The target is a bacterial hypoxanthine phosphoribosyltransferase: MEQDMRMMIEEEEIKRRVKELGKTIGEFYSGKNPLVVGVLKGAFIFIADLIREMEIPCEVDFIDVKYYGGKEPGMKVRIERDIKYPVEGRNVLLVDTVLDTGETLSFLVDHFKKLGASSVEVCVLLKKRKERRKEIKPKWVGFEIPDVFVVGYGLDENESYRNARSIFQV

The starting design is an 85-residue minibinder: SIKRKSGGGKWNEEERDEFLDDVWALNEQVEDTDDLEEMEELLEEVEELIEEWKENNGDTDDNVYFLLKSAYRTAQRRYEKLKAQ

A model of the two together, with the target as the first chain:
Amino acid sequence: MEQDMRMMIEEEEIKRRVKELGKTIGEFYSGKNPLVVGVLKGAFIFIADLIREMEIPCEVDFIDVKYYGGKEPGMKVRIERDIKYPVEGRNVLLVDTVLDTGETLSFLVDHFKKLGASSVEVCVLLKKRKERRKEIKPKWVGFEIPDVFVVGYGLDENESYRNARSIFQV
Amino acid sequence: SIKRKSGGGKWNEEERDEFLDDVWALNEQVEDTDDLEEMEELLEEVEELIEEWKENNGDTDDNVYFLLKSAYRTAQRRYEKLKAQ
């Protein structure tokens, strides 16, 4: 298994960066009681670590989306499970582990704006360097990485490797 | 090697991207080598990239500066493992 994967970001470095991000994000949201929304399943570990480093009151929910476009133009995103709590008037922080094409996050930003969020900001741990059809600029980025396939720390290949503690290039 | 500008203002996007390519290329070399002398040279290269970044950008770009420090710590940990073998 390790022979087929190249270490990209070690567990210790992920931990250090998430701590820094948490501090910065917590300062930004101090007194605002943000609604922190993790994008399932990829972000489930990242959000769990991040919120504990923010050290402010916040509320947590998850959204499950599916990507049905495959290789066809005009890729489609659908919400499989929306968040349970009201969004109107809330300061929403979307948390995803990787920004790839930006289709999912762009869709979700629009979704929460339409539901009446007072603000919507995005945090990603990894931002792939690539040109995107959808313009999206996360307010916080953990690491800018090459446009390569990655697994670990919640990220999968066919549901495998999500529990790996480091991030690997495949 | 492409020469990035020195001094004055921050790099433009192209200069920044070229620098990031160098950092990730160096990270790959760190993973691929198992020779102690090569690792010592790679550690020196990371230090040079850190100084180059600071001279041209300071430490105000948290994600790139963190990446550089992360690259150094990662290389150092691998160096110590090789040395212990």

The site combines a charged helix with neighbouring strands and loops. From binder helix 1, W24 lies against target M8, I145 and P146 and hydrogen-bonds to the backbone of target E144, while binder R16, D21 and D32 form salt bridges with target E144, R129 and R6, respectively. Binder helix 3 faces target E12, E13, R16, R17 and E20.

All structures and binding changes here are computed, not measured in a lab. Each design alters the incumbent, the best binder so far.

Problem: Is N to W at position 63 bad news for binding?

Solution: Yes, predicted binding suffers badly. N63, on binder helix 3, rests against target E144, and with tryptophan the binder finds no reliable placement. The large ring probably lacks room.

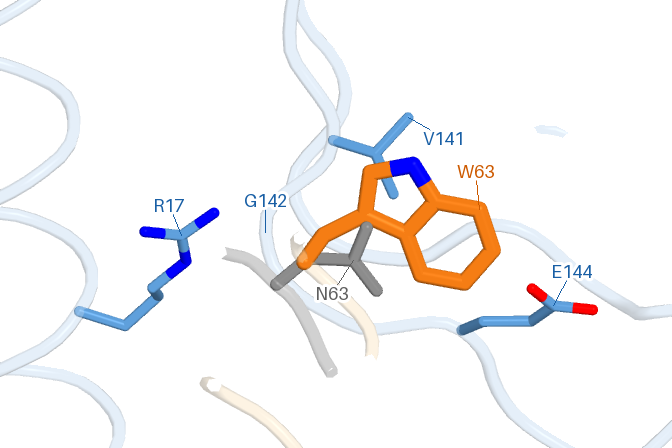
N to W at position 63, with the old side chain gray, the new one orange, and target R17, V141, G142 and E144 blue. The close-ups each come from a single predicted structure, whose polar contacts are dashed; the text follows the consensus of the predictions, so the two can differ.

Problem: Does F to Q at position 66 hurt or help?

Solution: Neither, by prediction, so the incumbent stays. Binder F66 touches target R16, R17, E20 and F143, whereas glutamine keeps only R17 and F143. Binder W24 and S70 lose hydrogen bonds, but L20 and W24 gain nonpolar contacts that may compensate.

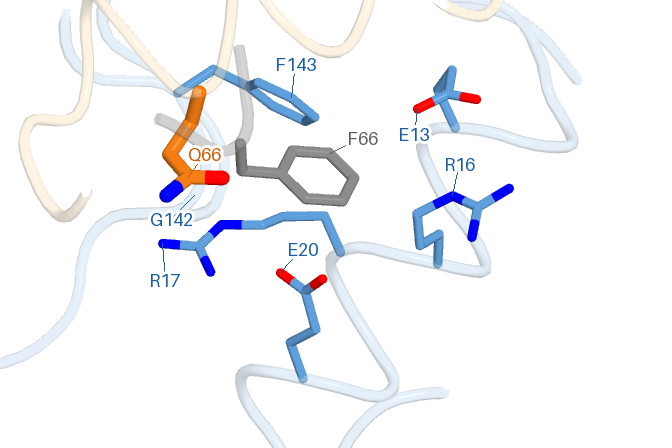
F to Q at position 66, near target R16, R17, E20 and F143.

Problem: Is the binder improved by L to E at position 67?

Solution: It appears not; predicted binding worsens sharply. Binder L67 only grazes target F143 and E144, yet the variant has no dependable fit. A new negative charge beside E144 is a plausible cause.

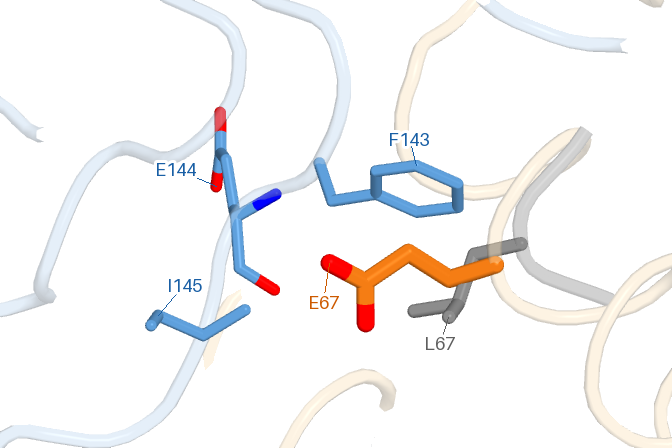
L to E at position 67, overlaid on the incumbent's pose beside target F143, E144 and I145.

Problem: What happens with D to A at position 17, D to N at position 32 and R to A at position 77?

Solution: Binding is expected to deteriorate greatly, and no convincing complex forms. The substitutions remove charges that paired binder D32 with target R6 and binder R77 with target E10 and E13, plus D17's slight touch on target R129. We cannot separate their effects.

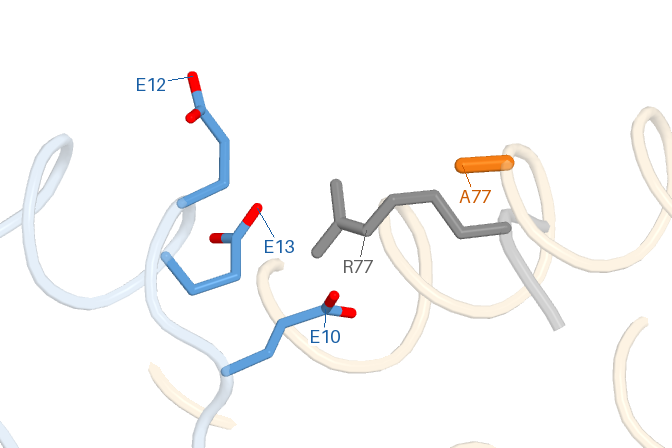
R to A at position 77, near target E10, E12 and E13.

Problem: Are D to G at position 17, L to F at position 20 and D to H at position 21 bad news?

Solution: Yes, modelled binding falls steeply, leaving the placement uncertain. Binder D21 supplied a salt bridge to target R129, and binder L20 lay against target E144. Lost charge, added bulk and a helix-loosening glycine could each contribute.

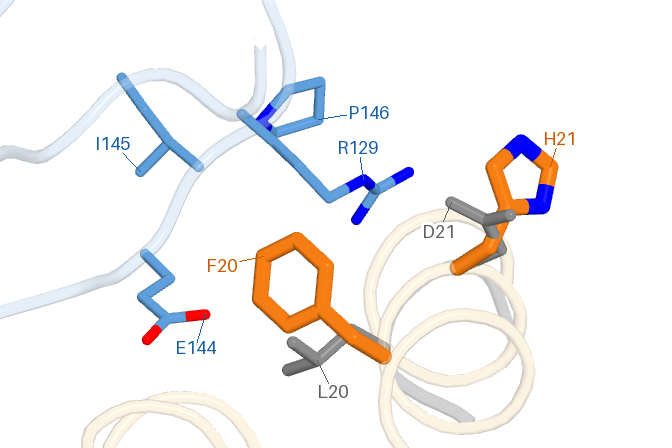
L to F at position 20 and D to H at position 21, overlaid on the incumbent's pose near target R129 and E144.

Problem: Say whether D to Q at position 17 hurts or helps.

Solution: It hurts predicted binding severely, and no clear binding mode emerges. Binder D17 merely brushes target R129. Lost attraction may matter, but so slight a contact does not explain so large a drop.

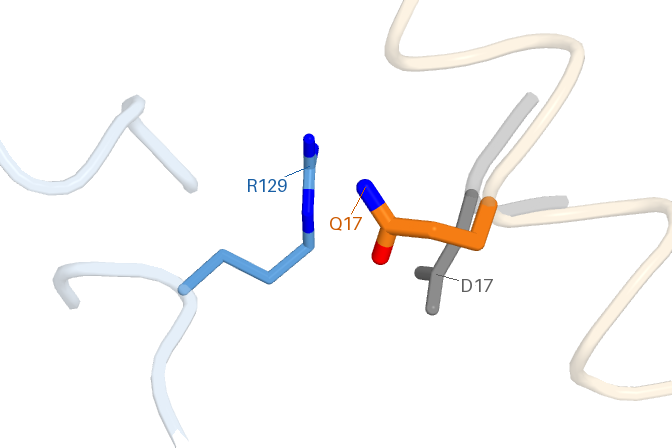
D to Q at position 17, overlaid on the incumbent's pose beside target R129.

Problem: Is the binder improved by L to K at position 20, D to Q at position 32 and F to T at position 66?

Solution: Apparently not; computed binding is far worse, with no settled arrangement. Binder L20's contact with target E144, D32's bridge to target R6 and F66's broad packing are all at stake, so no single substitution takes the blame.

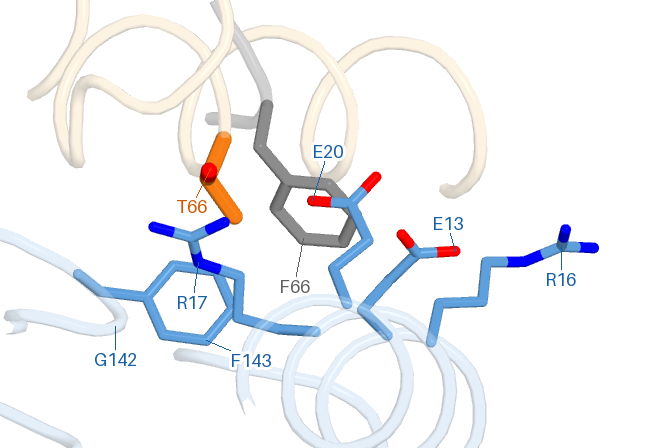
F to T at position 66, overlaid on the incumbent's pose near target R16, R17, E20 and F143.

Problem: What happens with R to H at position 16, L to H at position 67 and S to H at position 70?

Solution: Predicted binding deteriorates heavily, and the binder cannot be placed reliably. Mostly neutral histidine probably cannot replace binder R16's salt bridge to target E144, and it may be too bulky where binder S70 hydrogen-bonds to target E13.

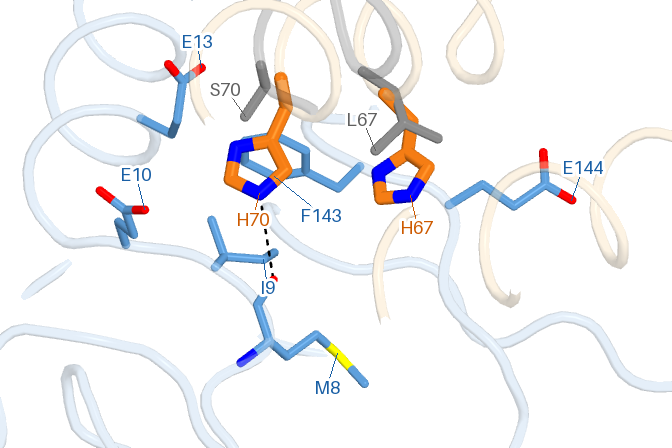
S to H at position 70 and L to H at position 67, near target E13, F143 and E144.

Problem: Is F to Y at position 66 bad news?

Solution: Yes, modelled binding suffers greatly. Tyrosine still touches target R17 and E20 but loses target R16 and F143. Since glutamine keeps F143 and is tolerated, the trouble may be the longer ring's fit beside F143 more than its polarity.

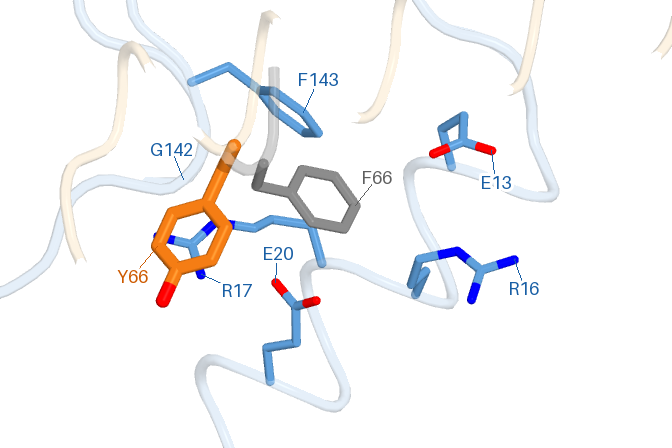
F to Y at position 66, near target R16, R17, E20 and F143.

Problem: Do D to H at position 62, S to G at position 70 and R to F at position 73 hurt or help?

Solution: They hurt badly in the prediction, which yields no trustworthy complex. Binder D62, in a loop, has no steady partner, but S70 and R73 both bond to target E13. Removing those polar groups together is a likely cause.

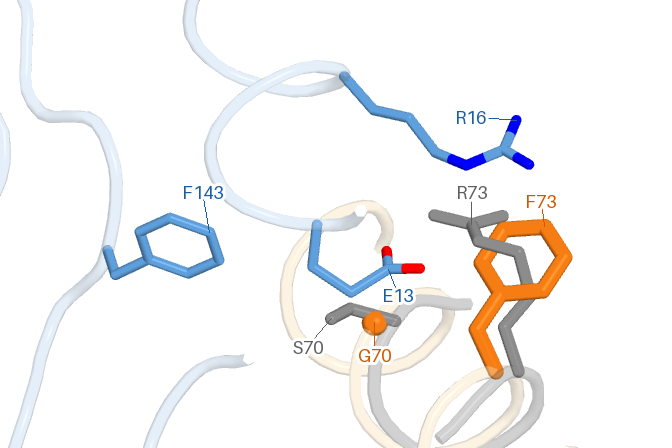
R to F at position 73 and S to G at position 70, overlaid on the incumbent's pose near target E13, R16 and F143.

Problem: Is the binder improved by F to L at position 66, L to I at position 67 and R to H at position 73?

Solution: It appears not; predicted binding drops sharply and the docking becomes uncertain. Histidine probably forfeits binder R73's salt bridge to target E13, though the reshaped nonpolar side chains may also matter.

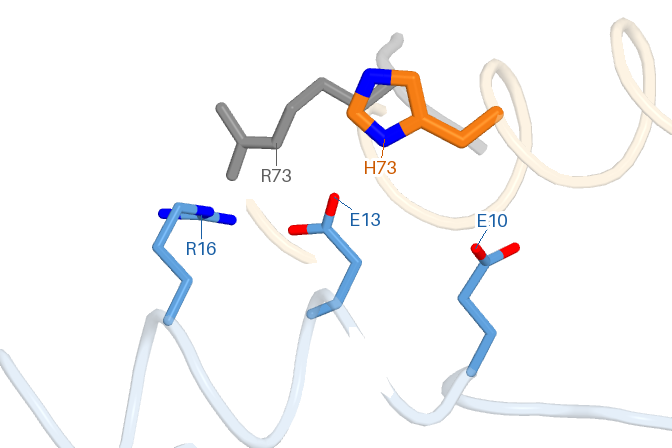
R to H at position 73, near target E10, E13 and R16.

Problem: What happens when the binder carries R to Q at position 77?

Solution: Binding is expected to weaken greatly, with no well-defined complex. Binder R77 bridges target E10 and E13 and lies against E12. This lone substitution suggests that the acidic cluster needs a positive partner.

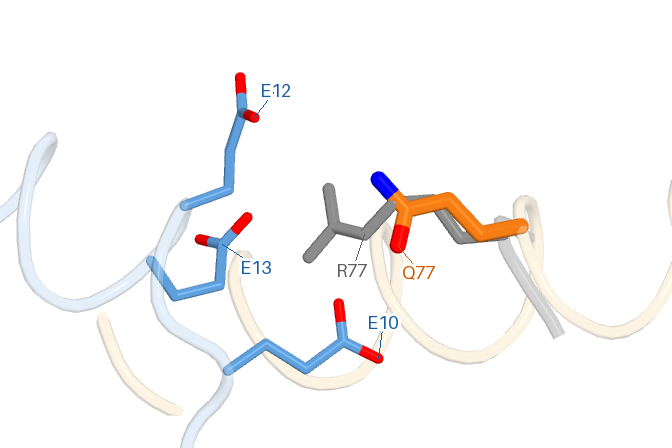
R to Q at position 77, overlaid on the incumbent's pose near target E10, E12 and E13.

Problem: Is E to F at position 31 bad news?

Solution: No, good news: predicted binding rises greatly, and this design becomes the incumbent. On binder helix 1, E31 touched target M7 but sat near the like charge of E10. Phenylalanine lies against target M7, M8 and E10, while binder N27 gains a hydrogen bond to M8's backbone and W24 adds packing against target E144. Relieved repulsion and fuller packing may both help.

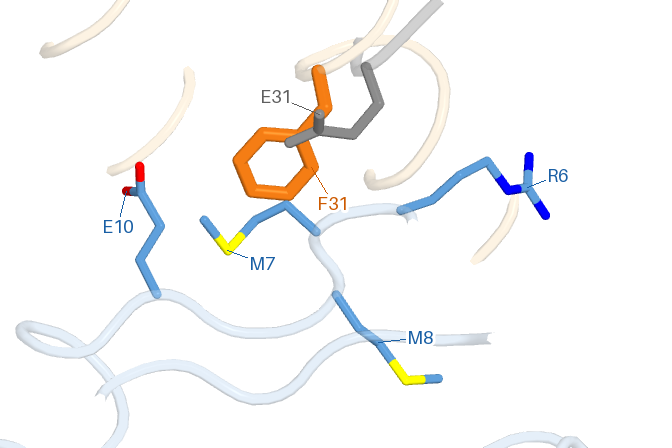
E to F at position 31, near target R6, M7, M8 and E10.

Problem: Say whether F to H at position 31 hurts or helps.

Solution: Neither, by prediction, so F31 stays. Histidine keeps target M7 and E10 but not M8, and binder R73 loses some packing against target E13. Both rings serve, suggesting that shedding the negative charge matters more than touching M8.

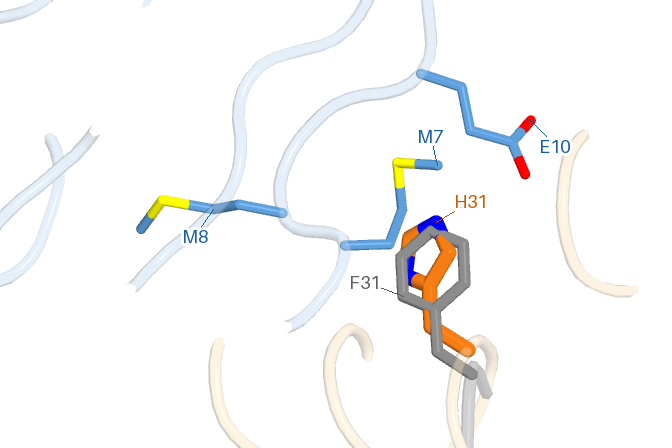
F to H at position 31, near target M7, M8 and E10.

Problem: Is the binder improved by E to K at position 28?

Solution: It appears not; computed binding hardly changes, and E28 stays. In the incumbent, E28 forms a salt bridge with target R6. Lysine still touches R6 despite their like charges, so that bridge seems dispensable.

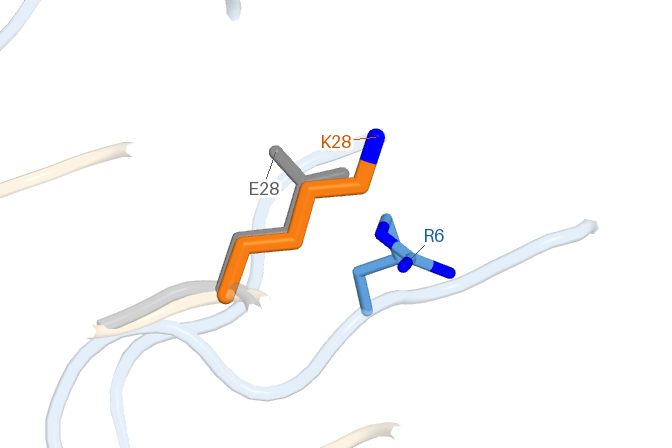
E to K at position 28, beside target R6.

Problem: What happens with D to S at position 17, T to V at position 74 and R to K at position 77?

Solution: Predicted binding improves, and all three join the incumbent. Where binder D17 simply touched target R129, S17 hydrogen-bonds to it through both side chain and backbone, and binder L20 now reaches it too. Binder K77 keeps salt bridges to target E10 and E12, gives up E13 and avoids the like charge of target R16. Position 74 still makes only glancing contact. No substitution can be credited alone.

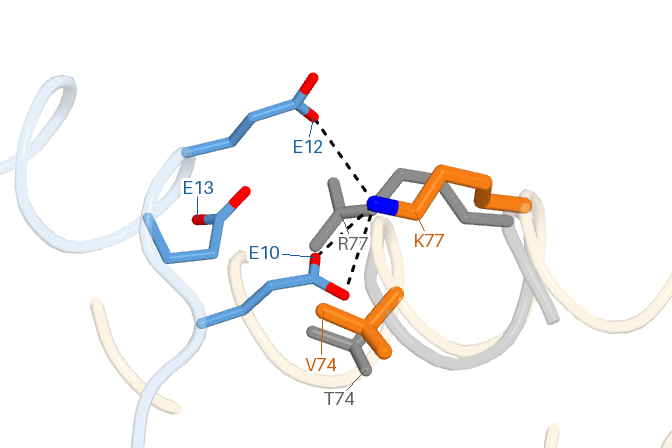
R to K at position 77 and T to V at position 74, near target E10, E12 and E13.

Problem: Are S to E at position 17, N to R at position 27 and Q to K at position 76 bad news?

Solution: No, the prediction is neutral, and the incumbent stays. Binder E17 bridges target R129 but approaches the like charge of E144. Binder R27 gains a bridge to target E13 as R73 loses its own, and K76 has no steady contact. Gains and losses may cancel.

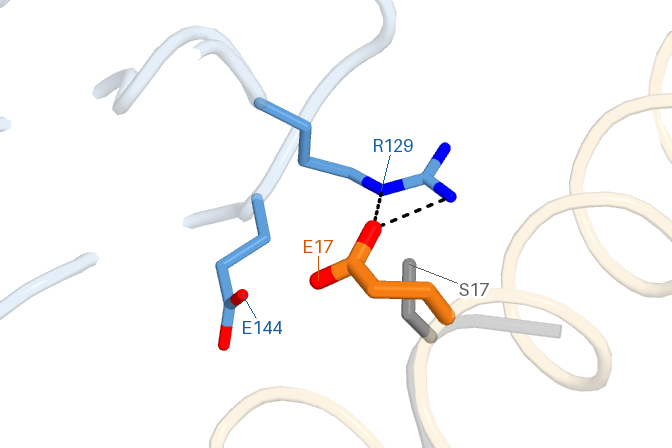
S to E at position 17, near target R129 and E144.

The best design carries S17, F31, V74 and K77 and is predicted to bind far better than the start: SIKRKSGGGKWNEEERSEFLDDVWALNEQVFDTDDLEEMEELLEEVEELIEEWKENNGDTDDNVYFLLKSAYRVAQKRYEKLKAQ

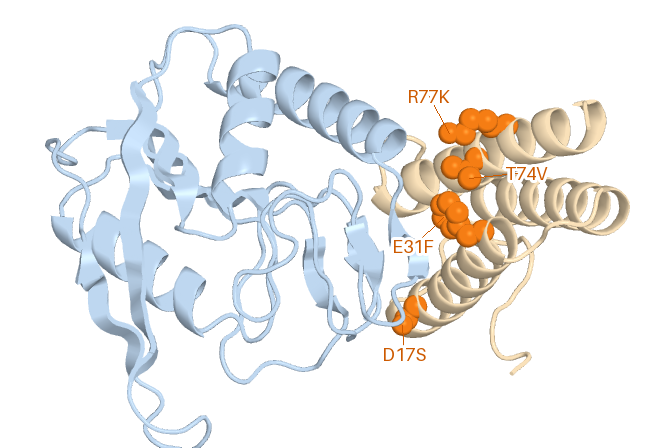
The final complex, with the target pale blue, the binder pale orange and side chains that differ from the start as orange spheres.

What, then, does this target want? On binder helix 1, the predictions favor an uncharged ring at position 31 against target M7 and E10, alongside the nonpolar contacts of L20 and W24, though W24 itself is never varied. The best design retains binder R16 opposite target E144 and D21 opposite target R129. At position 17, serine or an acid can accompany R129, whereas glutamine fares poorly.

On binder helix 3, the predictions favor a positive side chain at position 77 for target E10 and E12. Less directly, they support a small hydrogen-bonding residue at 70 and a positive partner for target E13, such as R73. Position 66 does best with a residue that keeps contact with target F143. The single changes they warn against here are tryptophan at 63, tyrosine at 66, glutamate at 67 and loss of the charge at 77.